User: The target is a DUF1573 domain-containing protein from Bacteroidota, possibly just one domain of it, and the binder is a helical minibinder of 77 residues.

Target sequence: MKKLLFLASFLIGINVFAQAPETPVKFEATKHSFGQVPQSIPVTTTFSFTNTSDKPVIIETATAECGCTTPEYPKTPILKGQTGAIKVTYNAASPGKFTKNVHVKVASVQQPFLLTIDGEVVPKKSK

Starting binder: SSEFDRLERRFLRDMRRILRRLRDELSEEDMRDIEEFFERLFAIMRRHGYYGDFSYDELRRILDEVLENYIEQRRAQ

Computed backbone of the complex, before any changes:
Amino acid sequence: MKKLLFLASFLIGINVFAQAPETPVKFEATKHSFGQVPQSIPVTTTFSFTNTSDKPVIIETATAECGCTTPEYPKTPILKGQTGAIKVTYNAASPGKFTKNVHVKVASVQQPFLLTIDGEVVPKKSK
Amino acid sequence: SSEFDRLERRFLRDMRRILRRLRDELSEEDMRDIEEFFERLFAIMRRHGYYGDFSYDELRRILDEVLENYIEQRRAQ
């Protein structure tokens, strides 16, 4: 108790810096590992999120780093306490290990959320 | 497009009329929040070309859900 009070001015600064989760969504997970996947067979995962705010939420865009990765997202609002999902499909065209990011812009949130997929594409046998 | 512009104007006008009729059930802040939400929704649709994702009836269903959500929040207080 006394230690917290003595840090009041410092905690005020920390509280302003770490003030309130201003993010209206909470993702269940932001990373997914596909493990080994066969070349040229697309793989898909979903990133579920909940609207934890008192206001409706709009997903403005979901943008992949390359055409190899295709995000899909709800275009209609997610209401208080409702869940939504970002669907991410990787085409697995290039062999080898991969790490791909999807940036999810939520309206009224300045910094995009980062979703990450990884895995390893096993080449097709030529014969 | 001019069709989208007419939809937006019609919906926002009707929404504002509905909000005024509900002024005893919604605070001024709630009404402002709801209006800003739909104005932002139309701006996002215009910026990203989502013109075919909604009809007037779909927007009205969304408005009804939003209104119910705000009214439930007030009753819980």

What is the site like?

Model: It is mostly loops, plus the strand residues Glu60 and Thr61. The target's Pro56, Ile58, Pro77 and Leu79 offer nonpolar surface, with Lys55, Glu60, Tyr73, Lys75 and Lys80 supplying charged and polar groups. The binder meets them with its second and third helices and the loop between. Every structure and outcome here is a computational prediction, not an experimental measurement.

User: Taking the starting binder as the baseline, say whether Leu41→Val raises predicted binding.

Model: It doesn't; it lowers it. Leu41, in the binder's second helix, rests against the target's Ile58. Valine is shorter and less suited to a helix, so it may support that contact poorly, but the variant has no reliable pose in which to check.

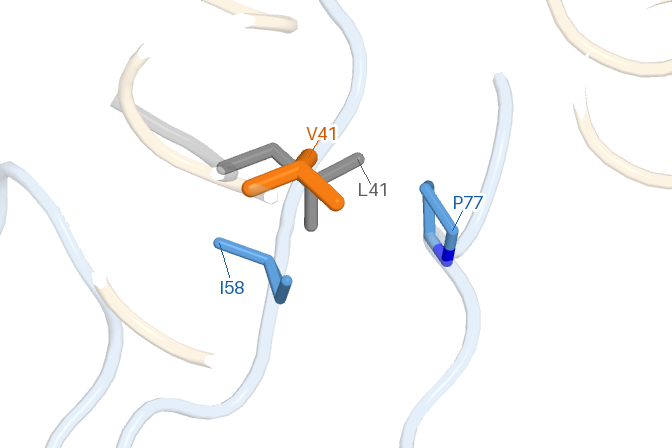
Leu41→Val near the target's Ile58 and Pro77, with the old side chain gray, the new one orange and target residues blue. Dashes in these pictures mark polar contacts in a single prediction; only those that persist from model to model count as bonds in the text.

User: Is the Tyr50→Arg variant expected to bind worse?

Model: No, far better. In the binder's loop, Tyr50 hydrogen-bonds to the target's Tyr73 and lies against Lys75. Arginine keeps a bond to Tyr73 and adds one to the backbone of Glu60. Its long side chain ends in several hydrogen-bond donors, which probably lets it join both partners. This becomes the baseline.

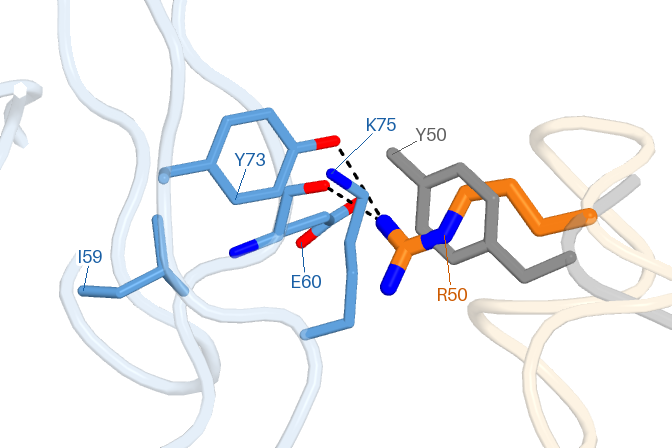
Tyr50→Arg with the target's Ile59, Glu60, Tyr73 and Lys75.

User: Is predicted binding enhanced by Arg40→Leu + Ile44→Val?

Model: Yes, enhanced. Both sit in the second helix. Arg40 only grazes the target's Ala107, whereas leucine settles against Ala107 and Ile58. The smaller Val44 gives up isoleucine's contact with Ile58 but stays against Glu60. A nonpolar residue at 40 plausibly suits this patch better, though neither mutation can be credited alone. Both are carried forward.

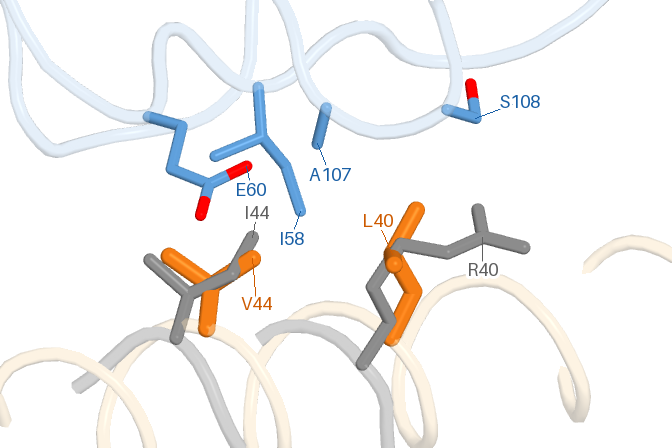
Arg40→Leu + Ile44→Val with the target's Ile58, Glu60, Ala107 and Ser108.

User: Does Arg50→Glu weaken or strengthen the modelled association?

Model: It weakens it greatly. The hydrogen bonds to the target's Glu60 backbone and Tyr73 vanish, and glutamate merely brushes Lys75. The binder's Phe54 also leaves Lys75, although its Tyr51 reaches Glu60. A carboxylate cannot donate to a backbone carbonyl and may be repelled by Glu60. Arg50 stays.

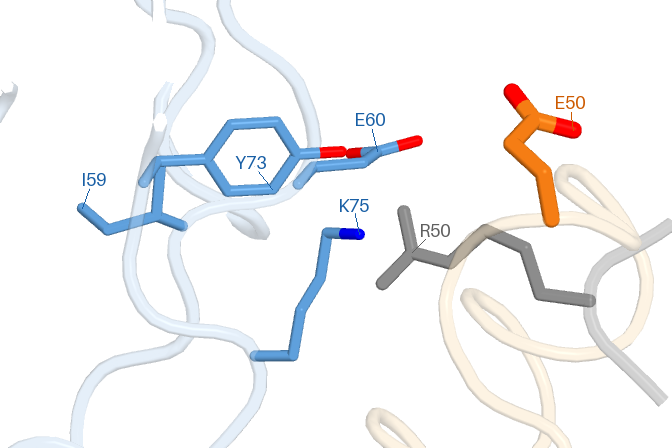
Arg50→Glu with the target's Ile59, Glu60, Tyr73 and Lys75.

User: Does Glu65→Arg show higher predicted affinity than the baseline?

Model: No, comparable. Glu65, in the third helix, hardly reaches the target's Leu79. Arginine makes fuller contact there, but neither that nor the reversed charge registers, suggesting a peripheral position. The baseline stands.

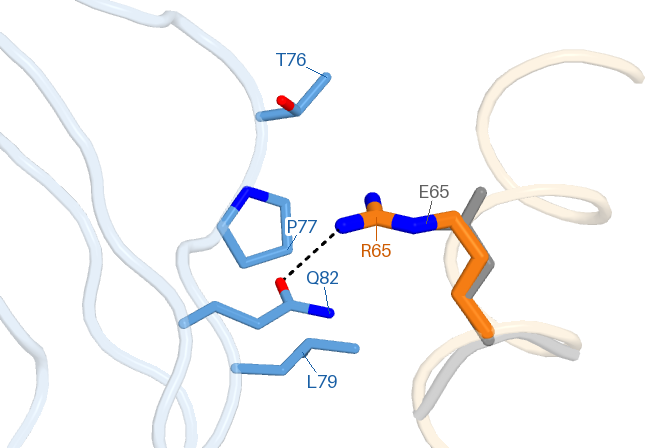
Glu65→Arg with the target's Thr76, Pro77, Leu79 and Gln82.

User: Say whether Met15→Leu + Phe37→Asp raises computed binding.

Model: It doesn't; it lowers it sharply. Position 15, in the first helix, has no lasting target contact with either residue. Phe37, in the second, covers the target's Pro56, Ile58 and Pro77. Aspartate retains only Pro56 and forms a salt bridge with Lys55, while the binder's Tyr70 loses Pro56. New contacts from Val44 to Ile58 and from Arg50 to the Ile59 backbone don't compensate. Putting a charge on the nonpolar patch is the likelier cause, though Leu15 could affect the fold.

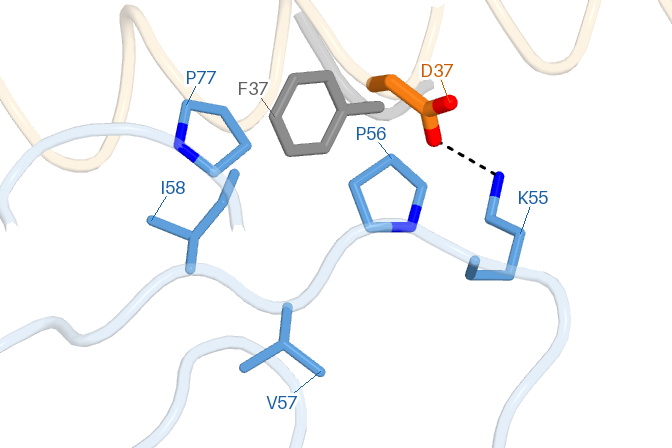
Phe37→Asp with the target's Lys55, Pro56, Val57, Ile58 and Pro77.

User: On the current baseline, is Leu41→Val expected to bind worse?

Model: No, about equally. Valine reaches the target's Ile58, as leucine does. The binder's Phe37 gains Val57, while Leu40 loses Ile58, Arg50 its bond to Tyr73, and Phe54 its contact with Lys75. Perhaps the improved interface absorbs a change that the starting one could not, so a mutation's cost can depend on its background. Leu41 is retained.

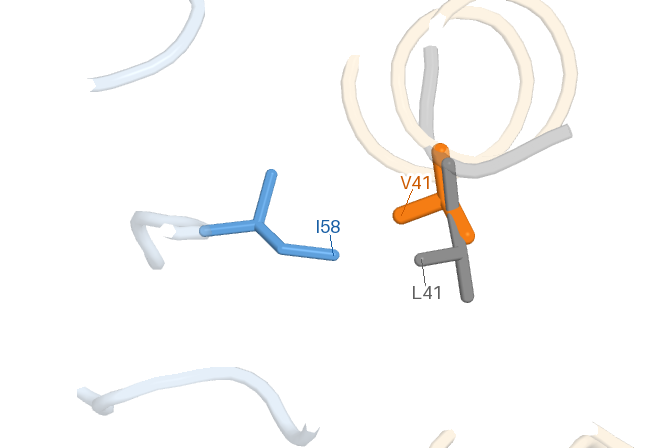
Leu41→Val beside the target's Ile58.

User: Is modelled binding enhanced by Phe37→Leu?

Model: Yes, enhanced. Leucine covers the same target residues, Pro56, Ile58 and Pro77, so an aromatic ring is not required. In the third helix, the binder's Ile62 gains Thr76 and Gln73 eases away from Lys80. A smaller hydrophobic side chain may let the helices seat more comfortably. This is the new baseline.

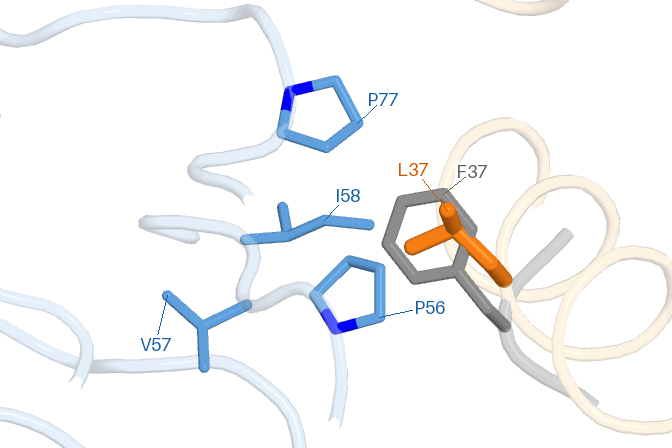
Phe37→Leu with the target's Pro56, Val57, Ile58 and Pro77.

User: Does Val66→Ala weaken or strengthen the predicted association?

Model: It weakens it severely, leaving no dependable pose. Val66, in the third helix, only skims the target's Leu79, which hardly explains such a loss. Its bulk may help hold the binder's helices in place. Valine stays.

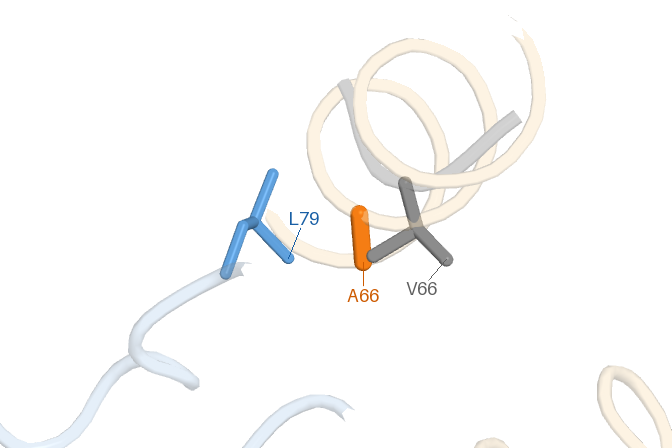
Val66→Ala near the target's Leu79, with the variant laid onto the earlier design's pose.

User: Does Asp53→Gln + Asn69→Leu show higher computed affinity than the baseline?

Model: No, diminished. Loop position 53 grazes the target's Lys75 before and after, and position 69, in the third helix, stays against Leu79. The binder's Glu36 gains a salt bridge with Lys55 as Asp33 loses its packing there. Removing a negative charge near Lys75 or a polar group at 69 might cost something, but the contacts don't settle it. Neither mutation is kept.

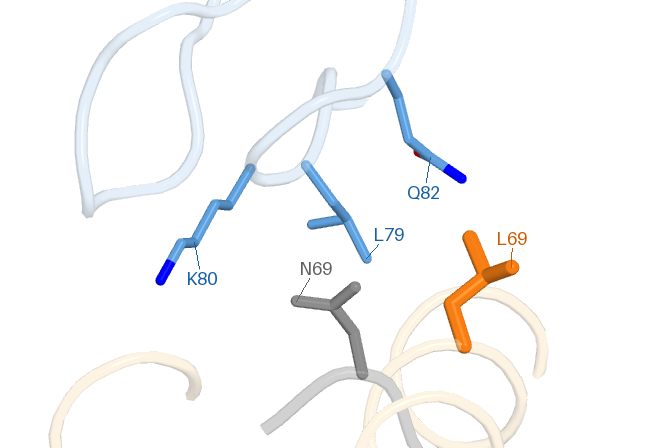
Asn69→Leu with the target's Leu79, Lys80 and Gln82.

User: Say whether Leu37→Gln + Arg47→Glu raises predicted binding.

Model: It doesn't; it lowers it greatly, and the pose shifts. Gln37 abandons the target's Pro56, Ile58 and Pro77 for hydrogen bonds to the backbones of Asp54 and Lys80. Arg47, in the second helix, forms a salt bridge with Glu60, but glutamate finds no stable partner. The binder's Asp33 loses Lys55 and Leu40 slides from Ile58 to Pro56, while Phe38 and Leu41 pick up Leu79 and Pro77. Either lost hydrophobic cover or like charges facing each other could be responsible.

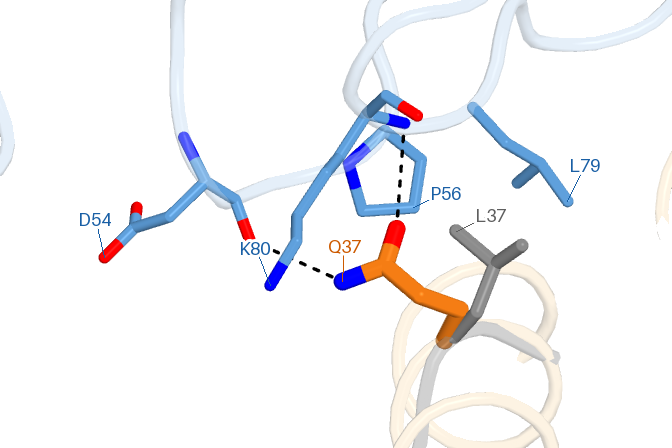
Leu37→Gln with the target's Asp54, Pro56, Leu79 and Lys80, with the old binder laid onto the new pose.

User: Is Arg47→Lys + Phe54→Tyr expected to bind worse?

Model: Yes, worse. Lysine preserves the salt bridge with the target's Glu60. In the loop, Phe54 lies against Lys75 and Thr76, and tyrosine trades that for a hydrogen bond to the Lys75 backbone. The binder's Glu36 also pairs with Lys55. The lost ring packing may outweigh these polar gains, though lysine could share the blame. The baseline is unchanged.

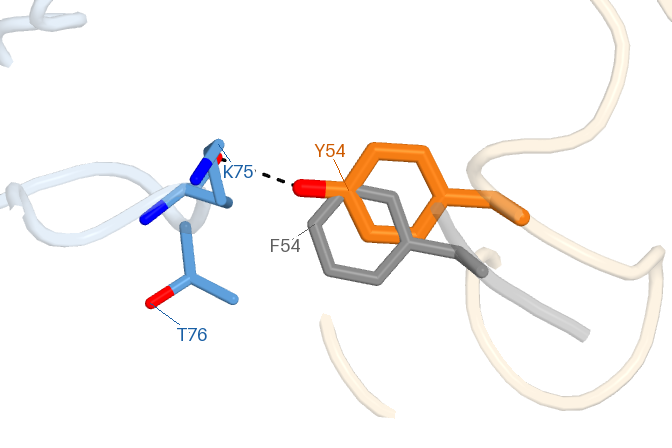
Phe54→Tyr with the target's Lys75 and Thr76.

User: Is computed binding enhanced by Asp53→Glu + Glu65→Gln?

Model: No, essentially unaltered. The longer Glu53 makes fuller contact with the target's Lys75, while Gln65 remains at the fringe of Leu79. Neither is adopted.

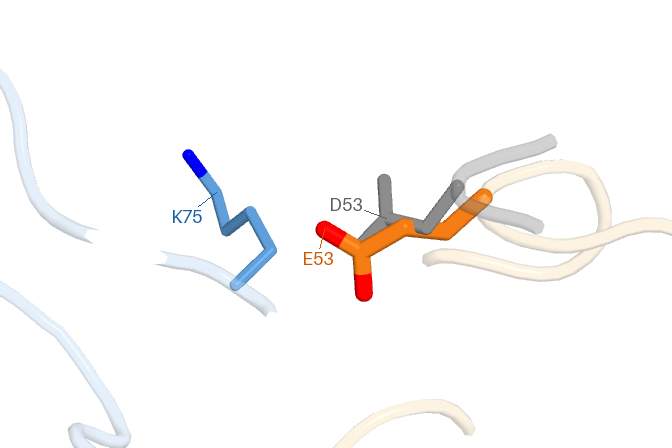
Asp53→Glu beside the target's Lys75.

User: Does Asp53→Glu alone weaken or strengthen the modelled association?

Model: It does neither. Glutamate again lies along the target's Lys75 without forming a salt bridge. This suggests that the paired mutations were each neutral, with no gain masking a loss. Asp53 stays.

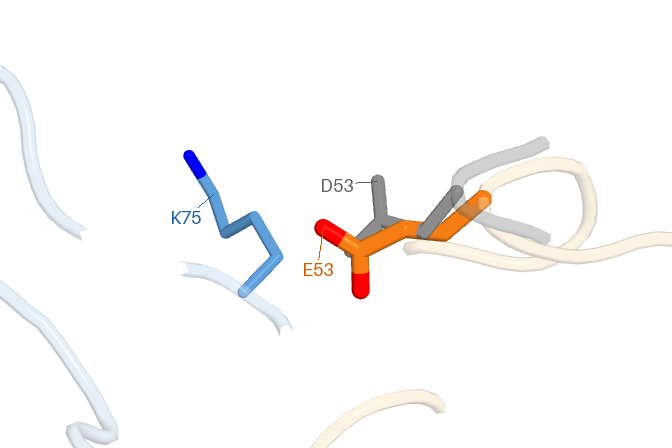
Asp53→Glu as a single mutation, beside the target's Lys75.

User: Does Asn69→Asp show higher predicted affinity than the baseline?

Model: No, comparable. Aspartate is nearly the same shape as asparagine and rests on the target's Leu79 just as it does. The added charge seems tolerated but unrewarded, so Asn69 remains.

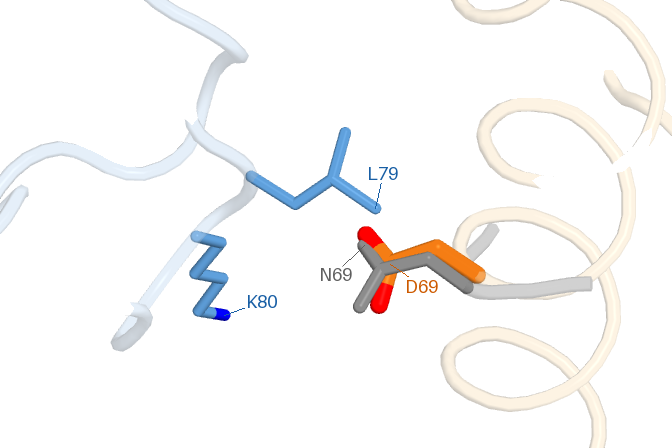
Asn69→Asp with the target's Leu79 and Lys80.

User: Say whether Glu65→Asp raises modelled binding.

Model: It doesn't; binding is predicted to stay flat. Both acids scarcely meet the target's Leu79. With arginine and glutamine also tolerated, neither charge nor length appears to matter much here.

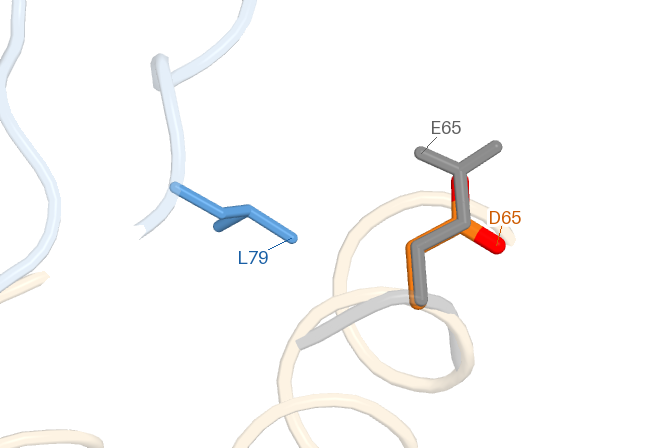
Glu65→Asp beside the target's Leu79.

User: Is His48→Thr + Gln73→Ala expected to bind worse?

Model: No, about equally. His48, in the second helix, hydrogen-bonds to the target's Glu60 and sits against Glu60 and Thr61, both of which threonine only brushes. Alanine drops the faint contact between the binder's Gln73 and Lys80. Meanwhile Val44 gains Ile58, so the lost contacts are either dispensable or offset. The baseline holds.

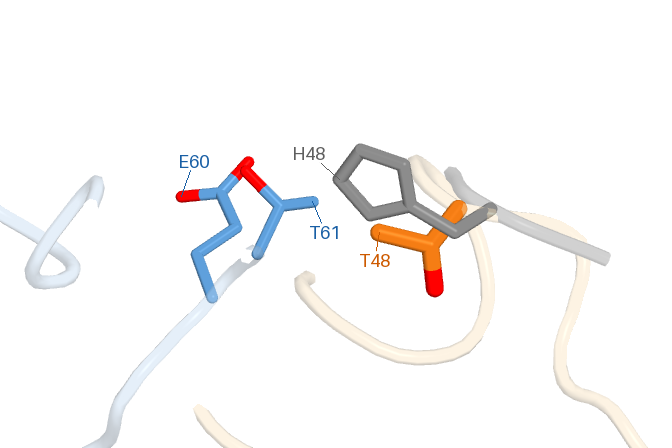
His48→Thr with the target's Glu60 and Thr61.

User: Is predicted binding enhanced by Phe54→Leu?

Model: No, greatly diminished. Leucine loses the target's Thr76 and barely reaches Lys75. Farther away, the binder's Asp33 loses its salt bridge with Lys55, and Tyr70 loses Pro56. The phenyl ring probably braces the loop and helps position the whole binder. Phe54 is kept.

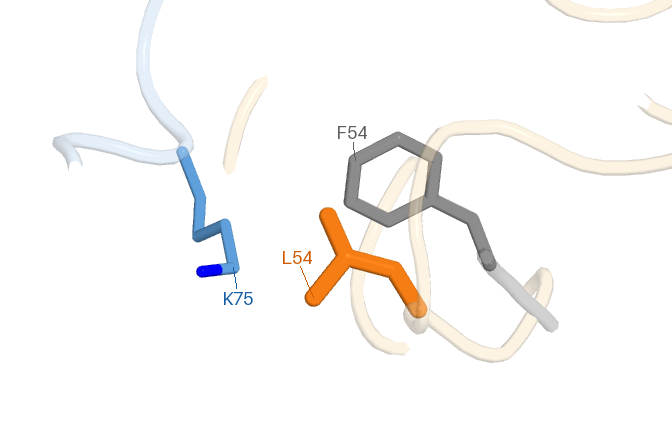
Phe54→Leu beside the target's Lys75, with the old binder laid onto the new pose.

User: Does Leu40→Lys + Arg50→Phe weaken or strengthen the computed association?

Model: It weakens it greatly. Lysine still contacts the target's Ile58 and Ala107, though it brings a charge to them. Phenylalanine cannot make arginine's hydrogen bonds to the Glu60 backbone and Tyr73, and it loses Lys75 too. The other variants at 50 point to that position as the main cause, but Lys40 may contribute.

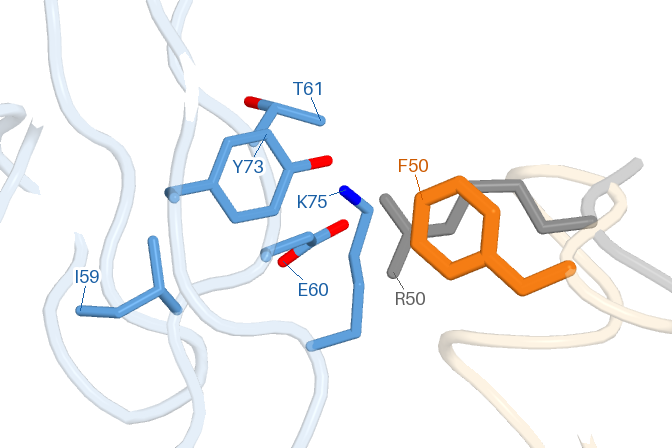
Arg50→Phe with the target's Ile59, Glu60, Thr61, Tyr73 and Lys75.

User: Which design comes out best overall?

Model: The one carrying Phe37→Leu + Arg40→Leu + Ile44→Val + Tyr50→Arg. It is predicted to bind far better than the starting binder, with a confidently modelled interface.

Its sequence: SSEFDRLERRFLRDMRRILRRLRDELSEEDMRDIEELFELLFAVMRRHGRYGDFSYDELRRILDEVLENYIEQRRAQ

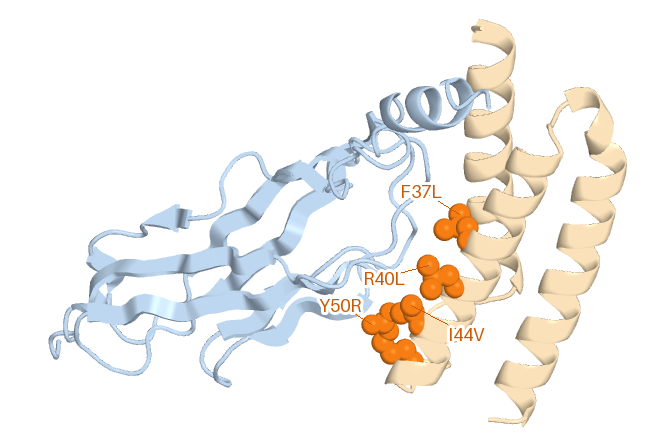
The whole final complex, with the target pale blue, the binder pale orange and side chains that differ from the start as orange spheres.

User: What does this target want from a binder?

Model: The predictions favor hydrophobic cover over the target's Pro56, Ile58 and Pro77, supplied by the binder's Leu37, Leu40 and Leu41, with Val44 alongside. In the loop, they favor arginine at 50, bonding to the Glu60 backbone and Tyr73, and phenylalanine at 54, against Lys75 and Thr76. The best design also keeps Val66 and salt bridges from Asp33 to Lys55 and from Arg47 to Glu60, though neither bridge is tested alone.

They disfavor glutamate at 50, leucine at 54 and alanine at 66. Variants with a polar residue at 37, glutamate at 47, phenylalanine at 50 or tyrosine at 54 also fare poorly, though each carries a second mutation. Position 65 tolerates varied polar residues, and conservative swaps at 53 and 69 offer no predicted gain.